Client: An arginine on a helix of my target, an NTP pyrophosphohydrolase from Cryobacterium, lies against the framework of my nanobody in the starting model.

The target is: MTAVTASDLRGRTHITSRALTRLIRVLSAEALTVSADQVTVGLTDAAGRLAVHVRAPIGITSLSATRSWPDPHSDGTVLQRTERARQHIRLETGRLTGTDVAHVIVQVSGATINPEGRRLL

The starting nanobody is: QVQLQESGGGLVQAGGSLRLSCTASGRTSSIVLMGWFRQAPGKEREFVATVLWSGRVTDYADSVKGRFTISRDNAKNTVYLQMNSLKPEDTAVYYCAALVSVRGRGPELYDYWGQGTQVTVSS

The predicted pose of the binder on its target:
Amino acid sequence: MTAVTASDLRGRTHITSRALTRLIRVLSAEALTVSADQVTVGLTDAAGRLAVHVRAPIGITSLSATRSWPDPHSDGTVLQRTERARQHIRLETGRLTGTDVAHVIVQVSGATINPEGRRLL
Amino acid sequence: QVQLQESGGGLVQAGGSLRLSCTASGRTSSIVLMGWFRQAPGKEREFVATVLWSGRVTDYADSVKGRFTISRDNAKNTVYLQMNSLKPEDTAVYYCAALVSVRGRGPELYDYWGQGTQVTVSS
Repeated sequence: MTAVTASDLRGRTHITSRALTRLIRVLSAEALTVSADQVTVGLTDAAGRLAVHVRAPIGITSLSATRSWPDPHSDGTVLQRTERARQHIRLETGRLTGTDVAHVIVQVSGATINPEGRRLL
Repeated sequence: QVQLQESGGGLVQAGGSLRLSCTASGRTSSIVLMGWFRQAPGKEREFVATVLWSGRVTDYADSVKGRFTISRDNAKNTVYLQMNSLKPEDTAVYYCAALVSVRGRGPELYDYWGQGTQVTVSS
């Protein structure tokens, strides 16, 4: 038995998979610098814990890609950025929801060239 | 506790625009997402739009993409829903919602809801 049922207390609602999916989708979009509609989130059970699968492109900017020398604001390689995104999604999902997250898999489907800087969407 | 106060609803002709506002008060530092849902008579409440409270990332229901824009003003603890190109199908009571995290042991996310504001789009 995982959680206390909703409506045990006034003003409290048990988290649903839809609410959790919506949160993870926007966290992933932020971490990968893409629009939320480019992110697909799957939730599955892993031995009683939450397993998260995220499929999305990763965002880059054309100006960041053309900066010379080592860019001190560079986020690193796609692999490094993906690993940081995975860690961020796992930690923030656990912190914000209290769920026991077994792992997060981030499958990068490609790159998306963003306009100069991430546009405010 | 988080309290939500909506405003901006009304009657508008098809093709018109409205802007809804929702101001949060109380323990607003615990807000994770804010957004909008709507419910037409006899239908289930449906998701419309949301914004990540700590960032600027947004998400929309397919039915409103390109027509509605959610935005926030953290200094005023307020979210806005700009609704353009309104259709009669957009007629509903619109509810502001906040997803609030209560830190501690266990999965404690709470939905808080405003009282709703009526939007009526006439053809």

Consultant: That is target R22, which meets binder F37, F47 and T50. Numbering runs sequentially along each chain, without an antibody scheme. All the structures and binding effects we discuss are computed predictions, and none is measured.

Client: Can you tell me whether combining E108→Y, L109→H and Y110→A improves or worsens binding?

Consultant: It is predicted to worsen it greatly. In CDR3, E108 forms a salt bridge with target R12 and a backbone hydrogen bond with T97, L109 rests on target I15 and T97, and Y110 lies against R12. The variant has no reliable pose, and no single mutation can be blamed.

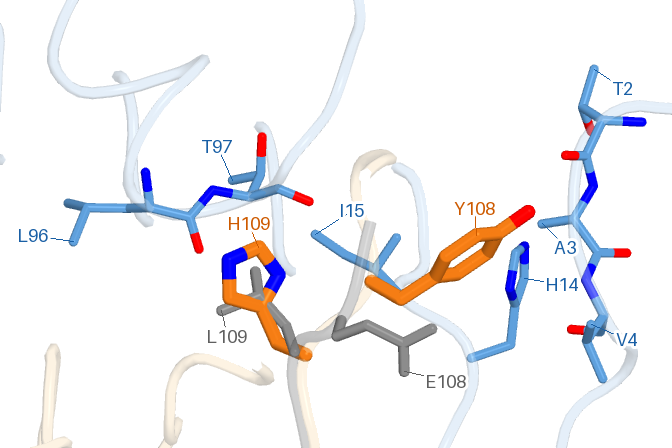
E108→Y and L109→H are overlaid on the earlier pose near target I15 and T97, with old side chains gray, new ones orange and target residues blue. In every panel, a dashed line is a polar contact in that particular model; the discussion ignores those that don't recur across predictions.

Client: Predict the consequence of L33→G for target engagement.

Consultant: Probably much weaker engagement. This CDR1 leucine contacts target L23, and with glycine no convincing complex emerges. Losing the side chain may remove hydrophobic contact or loosen the loop.

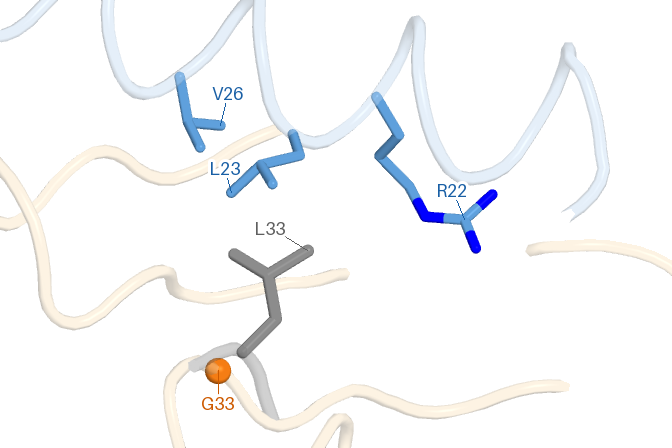
L33→G is overlaid on the earlier pose beside target R22, L23 and V26.

Client: Would the S101→P variant outcompete the starting design?

Consultant: Yes, plausibly by a wide margin, and it becomes the working design. This CDR3 position trades a hydrogen bond to the backbone of target L96 for packing against R95 and L96. The pose shifts: binder P107 gains a backbone hydrogen bond with target T16, L109 replaces V32 and L33 against target L23, and L52 leaves target L27. Proline may stiffen the loop in a suitable shape.

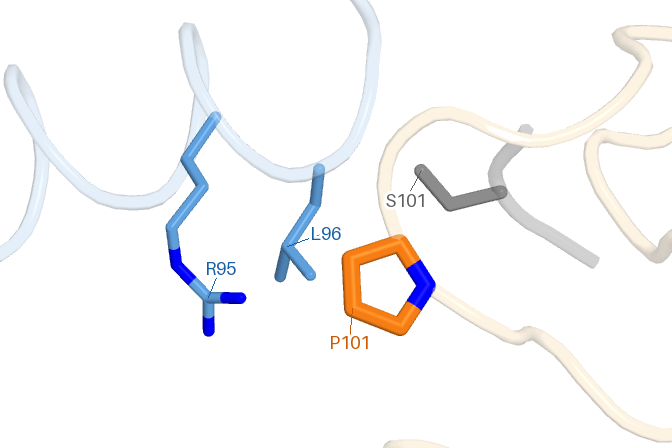
S101→P is shown with target R95 and L96.

Client: Does V32→K improve or worsen binding?

Consultant: Neither; the prediction looks neutral, so valine stays. Both residues contact target L96 from CDR1. Lysine adds a salt bridge to target E92 but approaches the positive R95, so the effects may cancel. Binder E108 also gains a salt bridge with target R18.

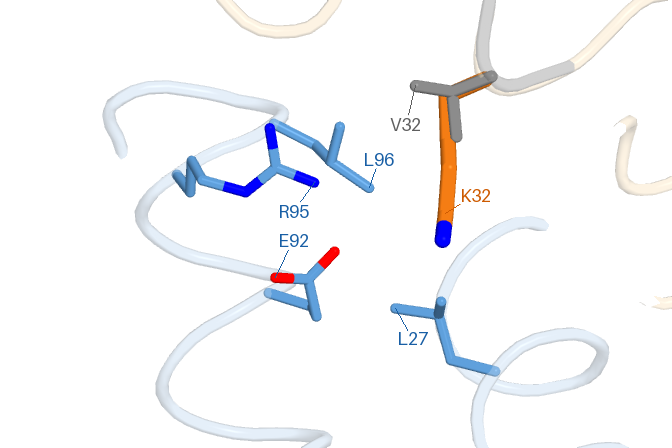
V32→K is shown with target E92, R95 and L96.

Client: What happens to engagement with V57→H, G106→S and P107→H together?

Consultant: It is expected to fall sharply. In CDR2, V57 sits against target V26, A29 and E30. In CDR3, G106 grazes target H14 and I15, while P107 hydrogen-bonds to T16 through its backbone. The larger replacements may fit poorly, but there is no dependable pose to show which matters.

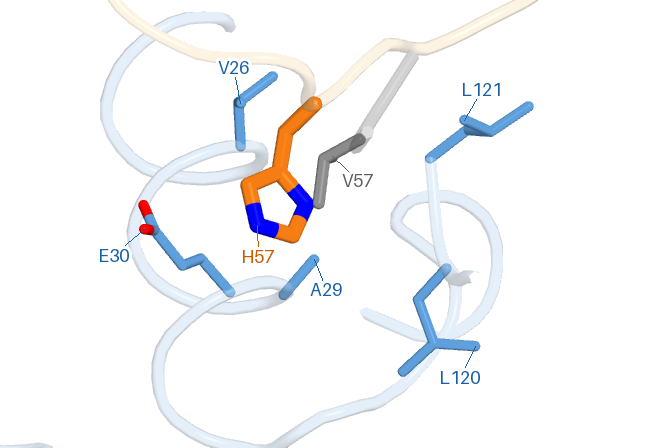
V57→H is shown with target V26, A29 and E30.

Client: Would R105→Q outcompete the working design?

Consultant: No, it is predicted to lose badly. In CDR3, R105 hydrogen-bonds to the backbone of target L96 and leans on T97. With glutamine, the binder's placement becomes uncertain, perhaps because glutamine supports neither that packing nor the loop's shape.

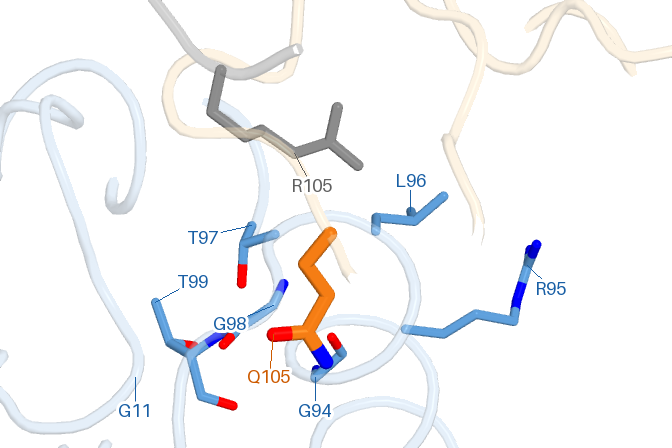
R105→Q is overlaid on the earlier pose near target L96 and T97.

Client: Do L33→D, L52→K and E108→V together help or hurt binding?

Consultant: They hurt predicted binding severely, leaving no credible pose. Binder L33 only brushes target L23 and V26, L52 covers target V26 and E30, and E108 now pairs with target R22. Putting charges beside a hydrophobic patch and removing a salt bridge could both contribute.

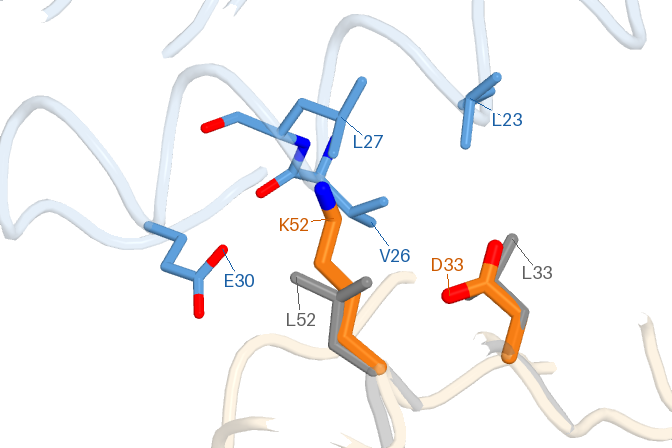
L52→K and L33→D are overlaid on the earlier pose near target L23, V26, L27 and E30.

Client: What do you predict for engagement after P107→T?

Consultant: Probably far weaker engagement, with no settled pose. The hydrogen bonds from P107 to target T16 use its backbone, which threonine also has, so contacts alone don't explain this. The proline ring may help position that backbone.

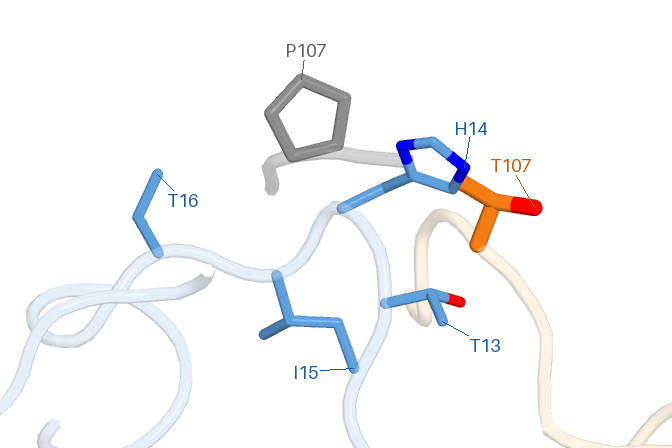
P107→T is overlaid on the earlier pose beside target H14, I15 and T16.

Client: Would the E108→K variant beat the working design for the target?

Consultant: No, plausibly it would lose heavily. The salt bridge with target R22 disappears, and lysine lies against target H14 in a shifted pose. Binder L33 and V57 gain contacts, but P101 leaves target L96, L52 leaves E30, and P107 loses its backbone pairing with T16. The acid probably helps anchor CDR3.

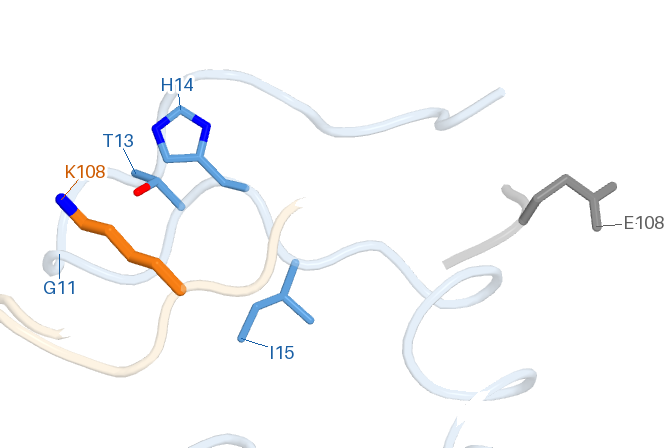
E108→K is shown near target H14 and I15, with the old binder overlaid on the new pose.

Client: Is binding better or worse with D59→Y?

Consultant: Much worse, by the prediction. In CDR2, D59 forms a salt bridge with target R25 and touches A36. Tyrosine removes the charge and adds bulk, either of which may explain why no trustworthy pose remains.

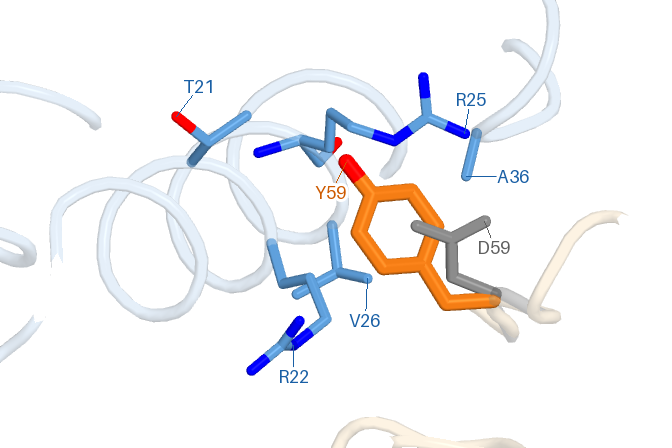
D59→Y is overlaid on the earlier pose near target R22, R25 and A36.

Client: Predict how V102→G affects engagement.

Consultant: Probably stronger engagement, and the mutation joins S101→P in the working design. This CDR3 valine only skims target R95 and L96, and glycine skims just R95. The contacts don't explain the gain, though glycine might ease the turn beside P101.

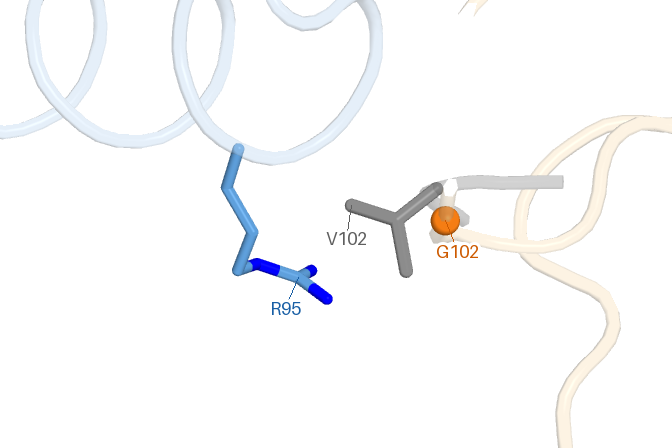
V102→G is shown with target R95.

Client: Would V57→D outcompete this working design?

Consultant: No, it is expected to fall far behind, with no clear docking position. Valine fits against target V26, A29 and E30. Aspartate would put a negative charge beside hydrophobic side chains and a glutamate, which is probably unfavorable on both counts.

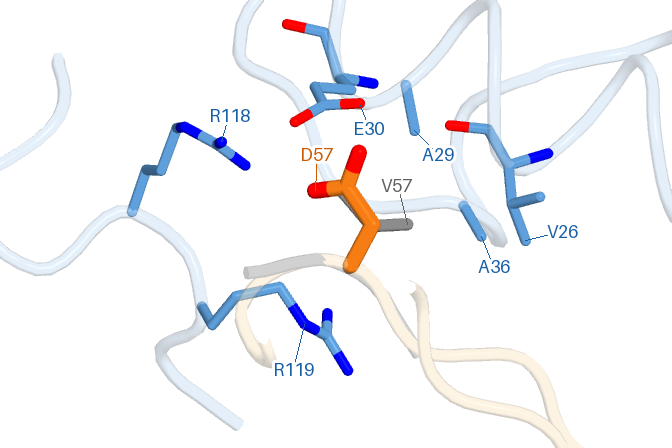
V57→D is overlaid on the earlier pose near target V26, A29 and E30.

Client: Does combining P101→R, R103→S and P107→T improve or worsen binding?

Consultant: It worsens predicted binding. Arginine at 101 still touches target R95, but brings like charges together and gives up L96. Position 103 has no consistent contact either way. T107 keeps a backbone hydrogen bond to target T16 and touches T5, but loses the backbone-to-backbone pairing, while binder L109 leaves target T97. P107→T already did poorly alone, yet its share here is uncertain.

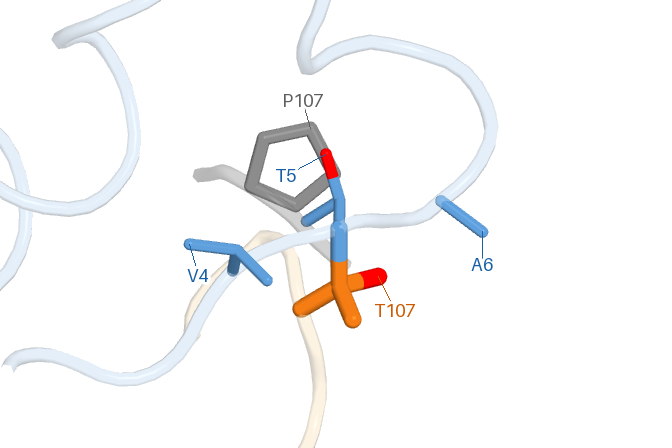
P107→T is shown near target V4, T5 and A6, with the old binder overlaid on the new pose.

Client: What would T58→D do to engagement?

Consultant: Probably nothing, so threonine stays. Either residue at this CDR2 position makes only glancing contact with target A36, which suggests little opportunity for the charge to matter.

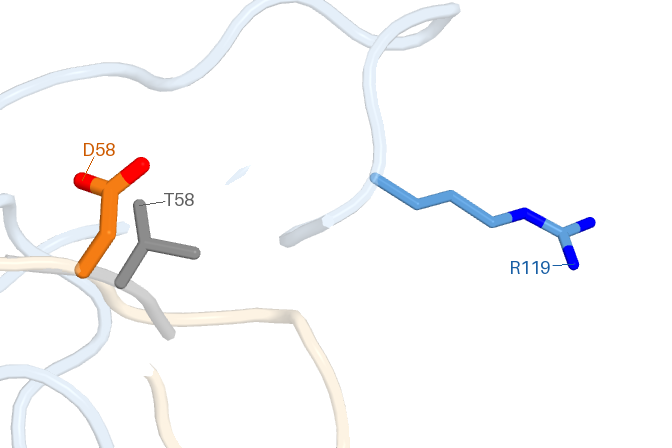
T58→D is shown with target R119.

Client: Would a variant with G55→S, G104→A and R105→P outcompete the working design?

Consultant: Yes, plausibly it would, and all three are kept. In CDR2, S55 touches and hydrogen-bonds to target E30, where glycine had no stable contact. Position 104 loses a faint contact with target T13. Position 105, whose backbone hydrogen-bonds to T13 in the working design, instead nestles against target I15 and T97. Binder L52 regains target L27, while P101 leaves R95 and L109 leaves T97. Proline may supply packing and rigidity that glutamine could not, but the credit belongs to the set.

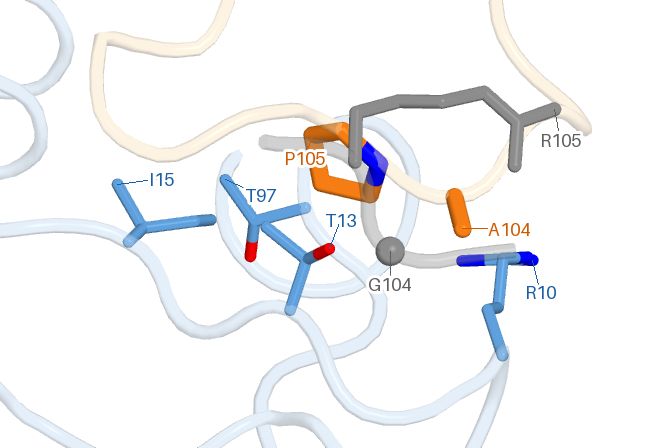
R105→P and G104→A are shown with target T13, I15 and T97.

Client: Which design comes out best overall?

Consultant: The one carrying G55→S, S101→P, V102→G, G104→A and R105→P. It is predicted to bind far better than the start, with a confidently modelled interface.

Its sequence is: QVQLQESGGGLVQAGGSLRLSCTASGRTSSIVLMGWFRQAPGKEREFVATVLWSSRVTDYADSVKGRFTISRDNAKNTVYLQMNSLKPEDTAVYYCAALVPGRAPGPELYDYWGQGTQVTVSS

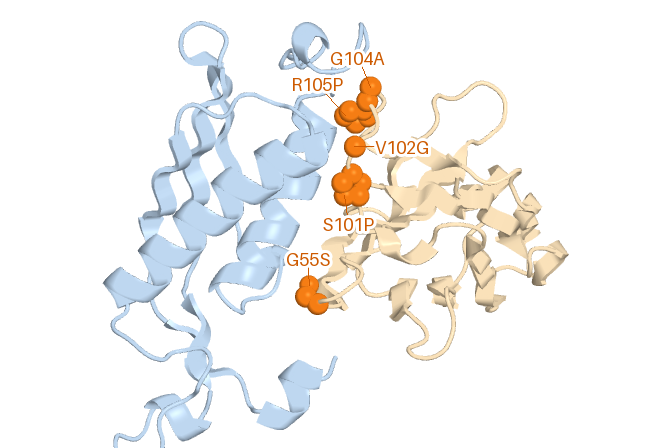
The final complex has the target in pale blue and the binder in pale orange, with side chains that differ from the start as orange spheres.

Client: So what does this target want from a binder?

Consultant: The predictions favor hydrophobic packing flanked by matched charges. Binder L52 and V57 cover the area around target V26, L109 meets L23, and V32, L99 and P101 gather around target L96. Acids at binder 59 and 108 pair with target R25 and R22, and a small hydroxyl at 55 reaches E30. In CDR3, they favor prolines at 101 and 107, the latter presenting its backbone to target T16, along with glycine at 102. Proline at 105 suits target I15 and T97, at least with its accompanying mutations.

They argue against putting an acid at 57, replacing the acids at 59 or 108, or giving up P107. They also disfavor stripping L33 down to glycine, at least in the starting pose. Added charges at 32 or 58 bring no predicted benefit.